# Side-chain swaps in a nanobody against a folate pathway enzyme

The surface covered by the binder lay near the C-terminal end of the target sequence, where a short strand, helical segments and loops presented a mix of hydrophobic and polar side chains. The target was 2-amino-4-hydroxy-6-hydroxymethyldihydropteridine pyrophosphokinase from Xanthomonadales, and the binder was a nanobody.

Target sequence: MKTDTTTSLSEMSPRVLLMLGSNVDAEQQLDAAMRLLDGQFGVIQRSGRHWTPAAGSTDAPAYLNQAVVIRSKLDRVRLRERLRAVESQLGRRRPSPEPGLCPIDIDAVGRWLPEFEVWDTKSYTAQYAQLPLRDIAPEGI

Starting nanobody: QVQLQESGGGLVQAGGSLRLSCAASGSRISDNPVGWYRQAPGKQREFVAISGNGNINYAGSVKGRFTISRDNAKNTVYLQMNSLEPEDTAVYYCNVIVNQRLYWGQGTQVTVSA

In silico complex, binder last:
Amino acid sequence: MKTDTTTSLSEMSPRVLLMLGSNVDAEQQLDAAMRLLDGQFGVIQRSGRHWTPAAGSTDAPAYLNQAVVIRSKLDRVRLRERLRAVESQLGRRRPSPEPGLCPIDIDAVGRWLPEFEVWDTKSYTAQYAQLPLRDIAPEGI
Amino acid sequence: QVQLQESGGGLVQAGGSLRLSCAASGSRISDNPVGWYRQAPGKQREFVAISGNGNINYAGSVKGRFTISRDNAKNTVYLQMNSLEPEDTAVYYCNVIVNQRLYWGQGTQVTVSA
């Protein structure tokens, strides 16, 4: 019978790139987000975690940022709904009850099909995303 | 479809200046996110400057010395590099996002001698 591993790879769910950030209990929040995402989708790859300070004279705490690759067949809209549910489970409220504080933020940057399709240019171009993106794709996405 | 061609690299003494160009063909890139990245020998590629979504961001190591700009009439993006240091030696790449796709140039070498 068939033993070709190539067929298995072609049937796997697409790889989706997420950018996570938190400036409240950040290590614990990113850990919890990772567990939920791994349970719901499967985490394939993750970047290191990188601090970005608050810009200028703002009072906001520094953010801890991490990129993650998951598998998902969901389209962009439905994936956003699932990610917002994860954010809500981790204490994110909209609107925020405490200005400048973000318990968790999860953005879907894009997906590979097989070339990378950018869904969120804002996330891709953000300064806080550049080191996590380099960790995921050192040759560039 | 979209093609990017960098130019303007070369050998320059520390303290000098260079202007890199990234000419685009196959699509207009007027308001598209564009960026400059560099890769030094033995290092990972790093971001240098990004212009998009109404903002311009620079890597801390180049802020104040480098300026990204664009000329929409020429469909070209620039990187003005002043006060060059040996640590700026790298291959410099531009990229652009067009219709949700990333396009990269082939790179141009910048070498800064002490």

All structures and effects on binding described here were computed, and none was measured in a laboratory. Residues are numbered sequentially along each chain, without an antibody numbering scheme. Each trial altered the binder and was compared with the reference, the best design up to that point.

## Trial 1: p.Pro33Ala and p.Asn95Pro

Combining p.Pro33Ala in CDR1 with p.Asn95Pro in CDR3 made predicted binding much weaker. Pro33 had rested against target Thr121 and Thr125, and Asn95 had hydrogen-bonded to target Tyr124. The variant had no reliable placement and was dropped. Proline cannot supply that side-chain bond and restricts the backbone, a plausible cause, although the swaps were not separated.

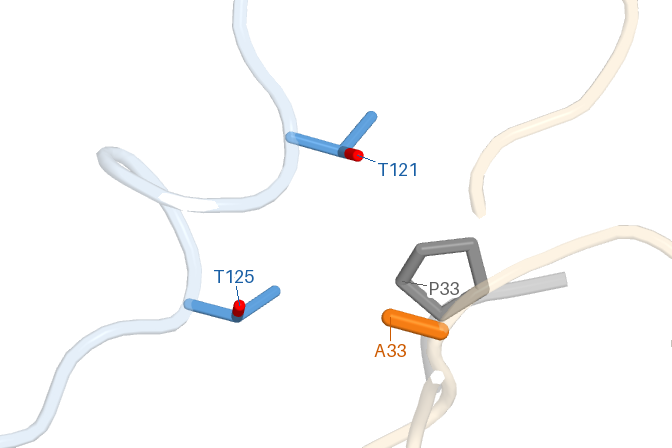
The p.Pro33Ala swap by target Thr121 and Thr125, with the old side chain gray, the new one orange and target residues blue. Throughout, dashed lines are the polar contacts of just the one model drawn; only those that persist from model to model count as bonds in the text.

## Trial 2: p.Arg101Tyr

With p.Arg101Tyr in CDR3, predicted binding was far weaker, and the starting design remained the reference. Arg101 had only grazed target Phe116, yet the tyrosine variant found no convincing pose. So light a contact did not explain the loss.

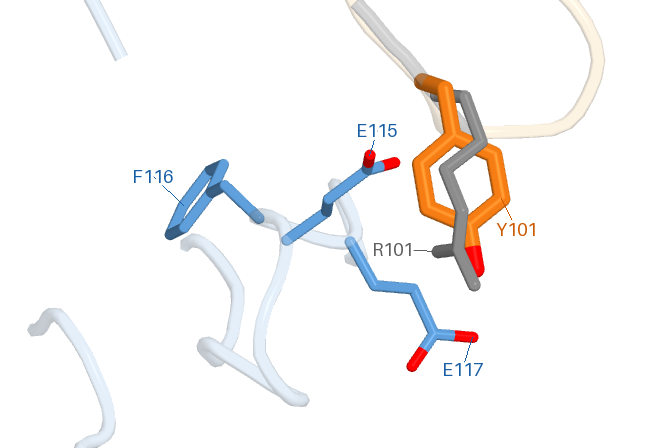
The p.Arg101Tyr swap beside target Glu115, Phe116 and Glu117.

## Trial 3: p.Pro33Ala and p.Asn95His

Pairing p.Pro33Ala with p.Asn95His gave stronger predicted binding, and this design became the reference. His95 kept the hydrogen bond to target Tyr124 and also packed against it, while Ala33 only brushed target Thr121 and Thr125. Elsewhere, binder Gln39 gained a hydrogen bond to target Glu139, and binder Ile97 lost contact with Thr121.

Histidine offers a polar group on a flat ring, which may suit a tyrosine partner. Since trial 1 shared Ala33, the gap between the two variants traced to position 95, but alanine's own contribution remained unknown.

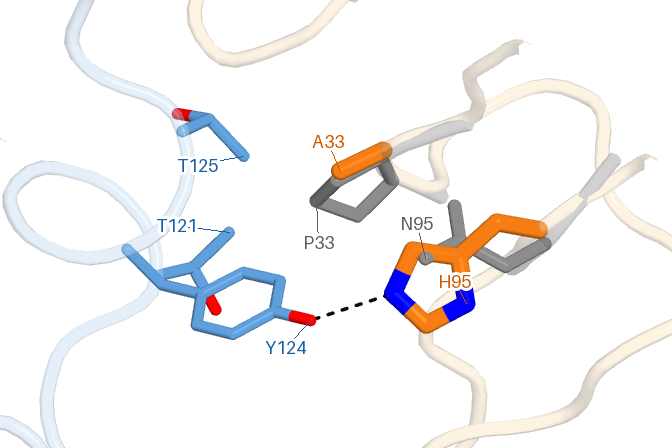
The p.Pro33Ala and p.Asn95His swaps with target Thr121, Tyr124 and Thr125.

## Trial 4: p.Asn57Glu and p.Leu102Val

After p.Asn57Glu in CDR2 and p.Leu102Val in CDR3, predicted binding fell sharply, and the pair was discarded. Asn57 had hydrogen-bonded to the backbone of target Thr125 and lain against target Gln127. Leu102 had nestled among target Phe116, Val118, Tyr124 and Ile141. No dependable complex emerged. Valine may have been too short for that hydrophobic cluster, or the new charge unwelcome at 57.

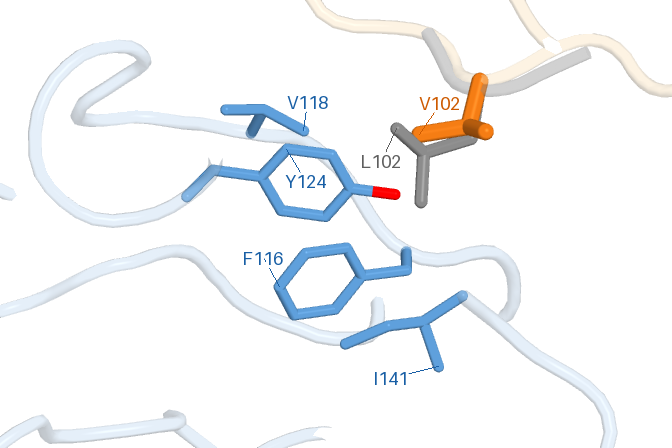
The p.Leu102Val swap among target Phe116, Val118, Tyr124 and Ile141.

## Trial 5: p.Asn57Leu

The single swap p.Asn57Leu strengthened predicted binding and was carried forward. Leucine gave up the hydrogen bond to the target's Thr125 backbone but still packed against target Gln127. That bond was evidently dispensable. A nonpolar side chain may have covered the glutamine's methylene groups at a lower cost in shed water.

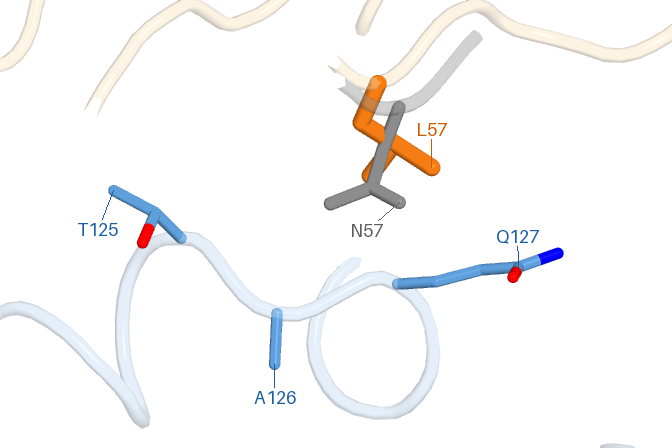
The p.Asn57Leu swap next to target Thr125, Ala126 and Gln127.

## Trial 6: p.Ile97His

Introducing p.Ile97His in CDR3 left predicted binding much weaker, so isoleucine stayed. Ile97 had sat against target Val118 and Tyr124, whereas the histidine variant could not be placed with confidence. A flat, polar ring was probably a poor substitute for a branched hydrocarbon on this greasy patch.

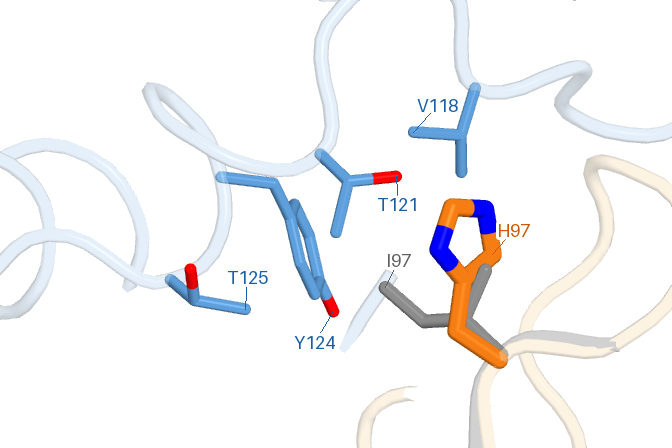
The p.Ile97His swap near target Val118, Thr121, Tyr124 and Thr125.

## Trial 7: p.Leu102Gly

For p.Leu102Gly, predicted binding was far weaker, and the swap was rejected. Glycine removed the side chain that had met target Phe116, Val118, Tyr124 and Ile141, and no trustworthy pose remained. This swap came alone, so it showed that position 102 mattered, probably because leucine filled the hydrophobic cluster. Extra backbone flexibility may also have contributed.

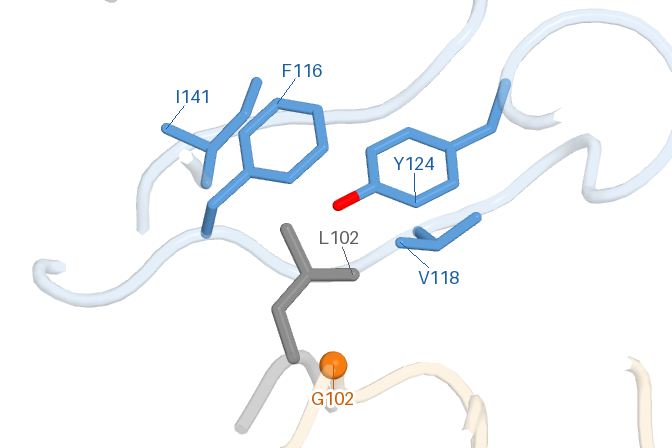
The p.Leu102Gly swap with target Phe116, Val118, Tyr124 and Ile141.

## Trial 8: p.His95Phe

The p.His95Phe swap greatly weakened predicted binding and was not kept. His95 had both packed against target Tyr124 and hydrogen-bonded to it. With phenylalanine the nanobody adopted a different pose, in which Phe95 met target Pro53. A ring alone was apparently insufficient, which suggested that the hydrogen bond helped fix the orientation.

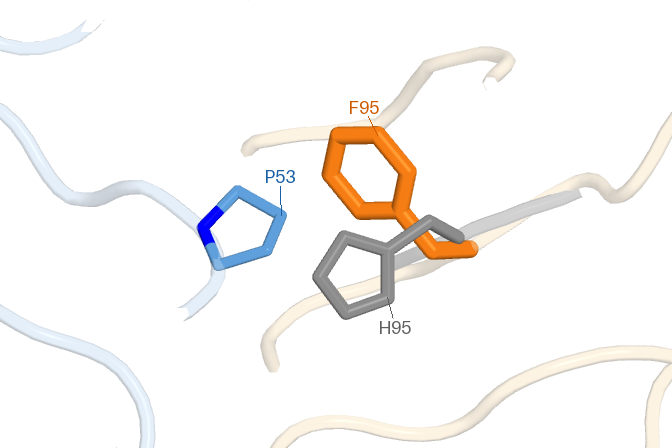
The p.His95Phe swap shown with target Pro53.

## Trial 9: p.Gln100Tyr and p.Leu102Pro

Together, p.Gln100Tyr and p.Leu102Pro in CDR3 produced much weaker predicted binding, leaving the reference unchanged. Gln100 had lain against target Glu117 and hydrogen-bonded to the backbone of target Val118, both through its own backbone and through its side chain. Leu102 had occupied the hydrophobic cluster. The variant lacked a credible pose. Tyrosine may have disturbed the bonding, or proline may have bent the loop and underfilled the cluster.

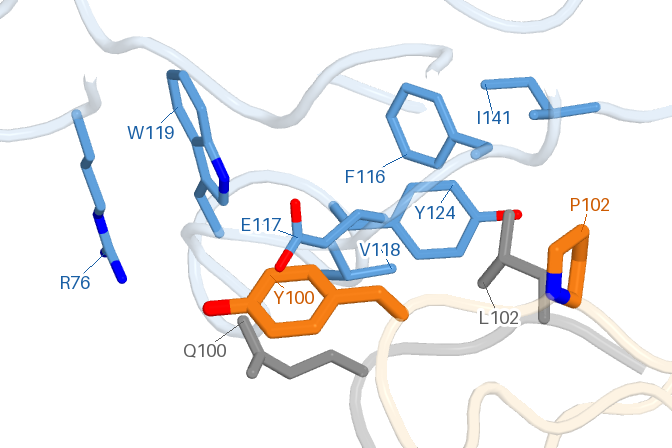
The p.Gln100Tyr and p.Leu102Pro swaps with target residues including Phe116, Glu117, Val118, Tyr124 and Ile141.

## Trial 10: p.His95Leu and p.Arg101Glu

When p.His95Leu accompanied p.Arg101Glu, predicted binding dropped steeply, and neither was retained. The pose changed, with Leu95 against target Pro53 instead of Tyr124. Arg101 had skimmed target Glu115, Phe116 and Glu117, but Glu101 made no consistent contact. The shift resembled trial 8, again implicating the missing hydrogen bond, though repulsion between glutamates could have added to it.

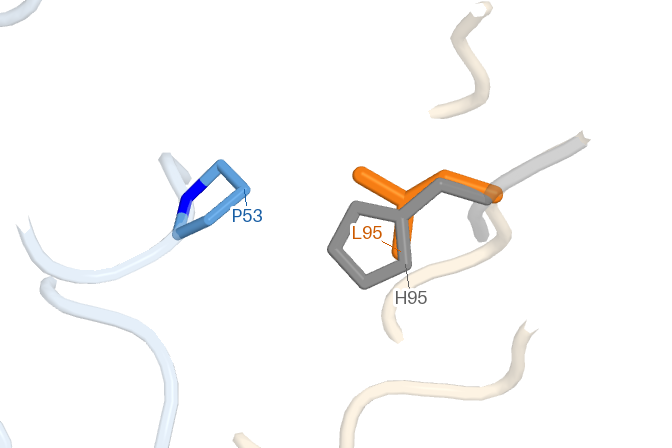
The p.His95Leu swap shown with target Pro53.

## Trial 11: p.Arg101Asn

On its own, p.Arg101Asn made predicted binding far weaker, so arginine was kept. Its faint contacts with target Glu115, Phe116 and Glu117 gave way to an uncertain placement of the whole binder. Tyrosine, glutamate and asparagine all removed a positive charge near two target glutamates, so longer-range attraction was a possible explanation, though the contacts did not establish it.

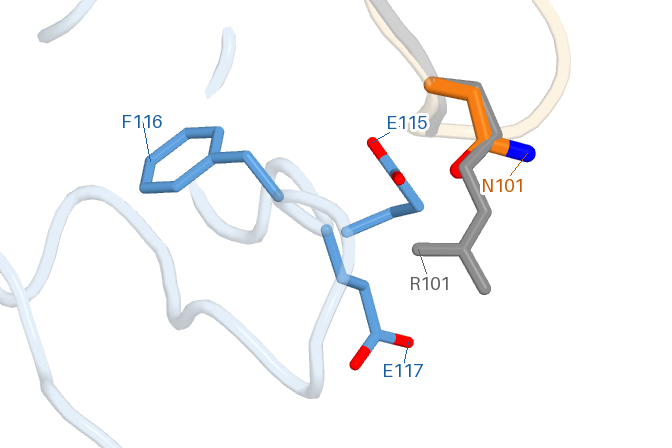
The p.Arg101Asn swap beside target Glu115, Phe116 and Glu117.

## Trial 12: p.Ile50Thr and p.Leu102Arg

With p.Ile50Thr in CDR2 and p.Leu102Arg, predicted binding was much weaker, and the reference stood. Ile50 had packed against target Thr125 and Gln130, and Leu102 against the cluster around target Val118. No reliable pose was found. Both swaps made a nonpolar contact polar, and burying arginine's charge would likely be costly, but the blame could not be divided.

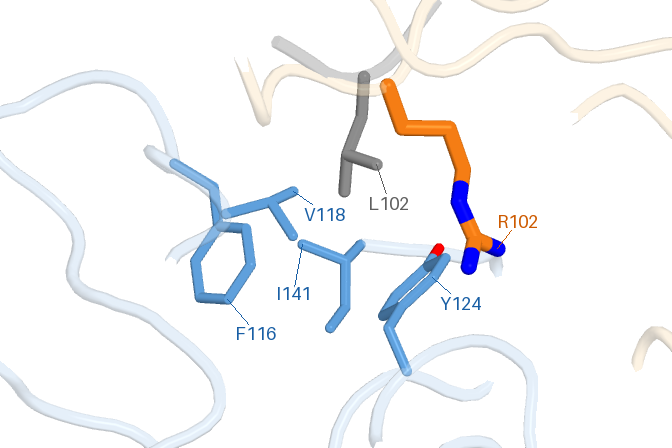
The p.Leu102Arg swap among target Phe116, Val118, Tyr124 and Ile141.

## Trial 13: p.Gly52Tyr

The CDR2 swap p.Gly52Tyr yielded stronger predicted binding and a new reference. Glycine had made no lasting contact, whereas tyrosine packed against target Thr121 and Thr125, probably covering helix surface that had been underused.

The gain came despite losses elsewhere. Binder Glu46 lost a salt bridge with target Arg134, binder Asn53 a hydrogen bond to Thr125, and binder Trp104 one to the backbone of target Ile141. The added packing appeared to outweigh them.

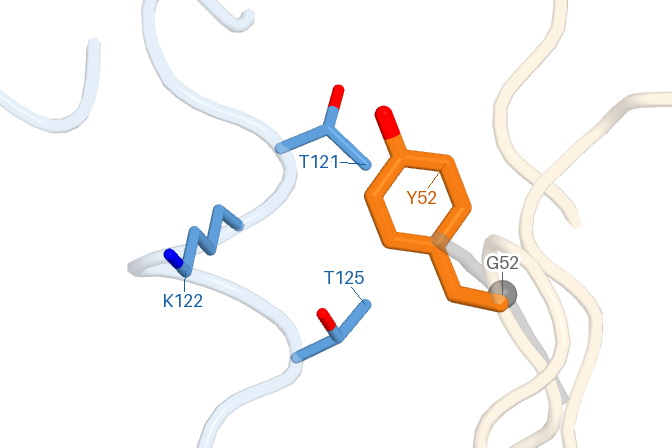
The p.Gly52Tyr swap near target Thr121, Lys122 and Thr125.

## Trial 14: p.Tyr52Ser and p.Arg101Gln

Applying p.Tyr52Ser with p.Arg101Gln weakened predicted binding greatly, and both were set aside. Tyr52 had covered target Thr121 and Thr125, while Arg101 had lightly touched target Glu115 and Phe116. The variant had no dependable pose. Serine lacked the ring, but earlier references had managed with glycine there, so losing arginine may have mattered more.

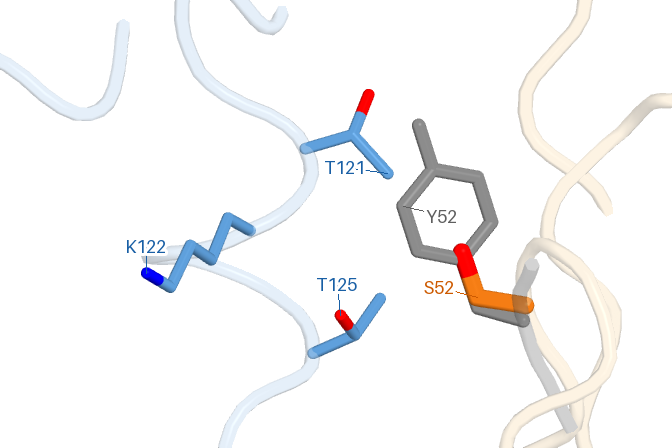
The p.Tyr52Ser swap near target Thr121, Lys122 and Thr125.

## Trial 15: p.Ala33Thr and p.Ile50Val

The combination of p.Ala33Thr and p.Ile50Val gave far weaker predicted binding and was abandoned. Ala33 had just reached target Thr121 and Thr125, and Ile50 had pressed against Thr125 and target Gln130. Placement became uncertain. Threonine may have crowded the helix or valine fallen short of it, and neither was tested alone.

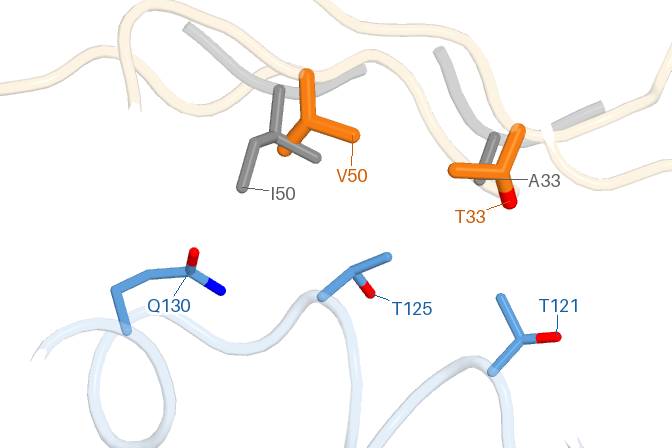
The p.Ala33Thr and p.Ile50Val swaps with target Thr121, Thr125 and Gln130.

## Trial 16: p.Ala33Glu

After p.Ala33Glu, predicted binding was much weaker, so alanine remained. Its glancing contact with target Thr121 and Thr125 was replaced by no convincing pose at all. A long, charged side chain probably fitted poorly in a space that had accepted compact, nonpolar proline and alanine.

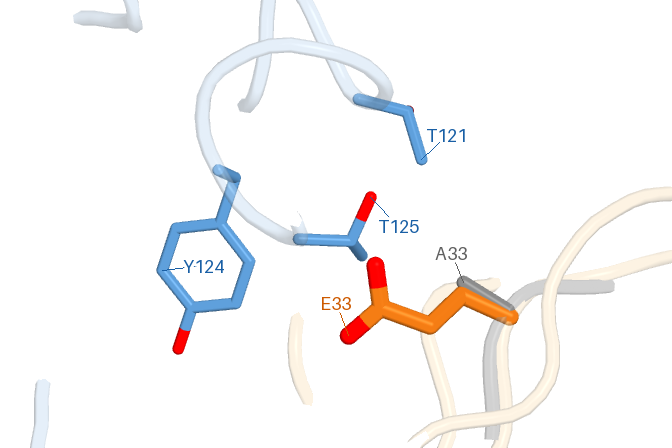
The p.Ala33Glu swap by target Thr121, Tyr124 and Thr125.

## Trial 17: p.Ile97Glu and p.Leu102Thr

Making p.Ile97Glu and p.Leu102Thr together left predicted binding far weaker, and the reference was unchanged. Both original residues had packed against target Val118 and Tyr124, with Leu102 also reaching target Phe116 and Ile141. The variant could not be positioned reliably. Charge and polarity likely disrupted this hydrophobic patch, though the individual effects were unresolved.

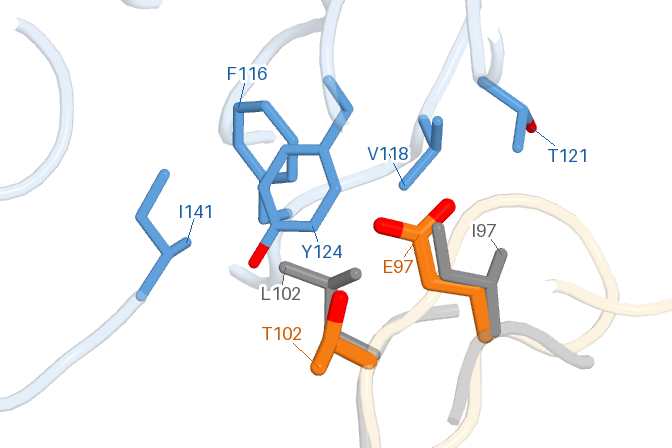
The p.Ile97Glu and p.Leu102Thr swaps with target Phe116, Val118, Thr121, Tyr124 and Ile141.

## The final design and what this target wants

The best design came from trial 13 and carried p.Pro33Ala, p.Gly52Tyr, p.Asn57Leu and p.Asn95His. Its predicted binding was far stronger than that of the start, and its interface was modelled with confidence.

Final nanobody: QVQLQESGGGLVQAGGSLRLSCAASGSRISDNAVGWYRQAPGKQREFVAISYNGNILYAGSVKGRFTISRDNAKNTVYLQMNSLEPEDTAVYYCHVIVNQRLYWGQGTQVTVSA

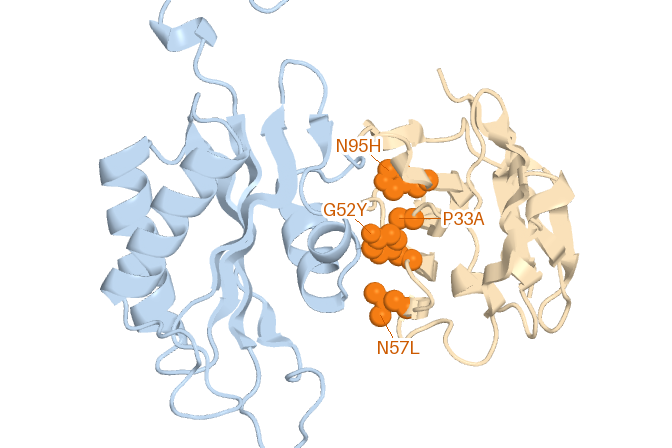
The final complex, with the target pale blue, the binder pale orange and side chains that differ from the start as orange spheres.

The predictions favored hydrophobic binder residues Ile97 and Leu102 against the target patch around Val118 and Tyr124. Beside them, position 95 appeared to need a hydrogen-bonding partner for Tyr124, with histidine in the best design. Binder Gln100 bonded to the target's Val118 backbone, and Arg101 was favored despite its slight contacts.

Along the target's helical surface, the predictions favored a compact nonpolar residue at binder position 33, tyrosine at 52 and leucine at 57, with Ile50 retained. The binder's framework also took part, although it was never varied: Tyr37 and Phe47 met target Gln130, Gln44 bonded to target Arg134, Gln39 and Arg45 engaged target Glu139, and Trp104 rested on target Gly140.

The predictions argued against polar replacements at 97, stripping the side chain at 102, nonpolar residues at 95, glutamate at 33 and giving up the arginine at 101.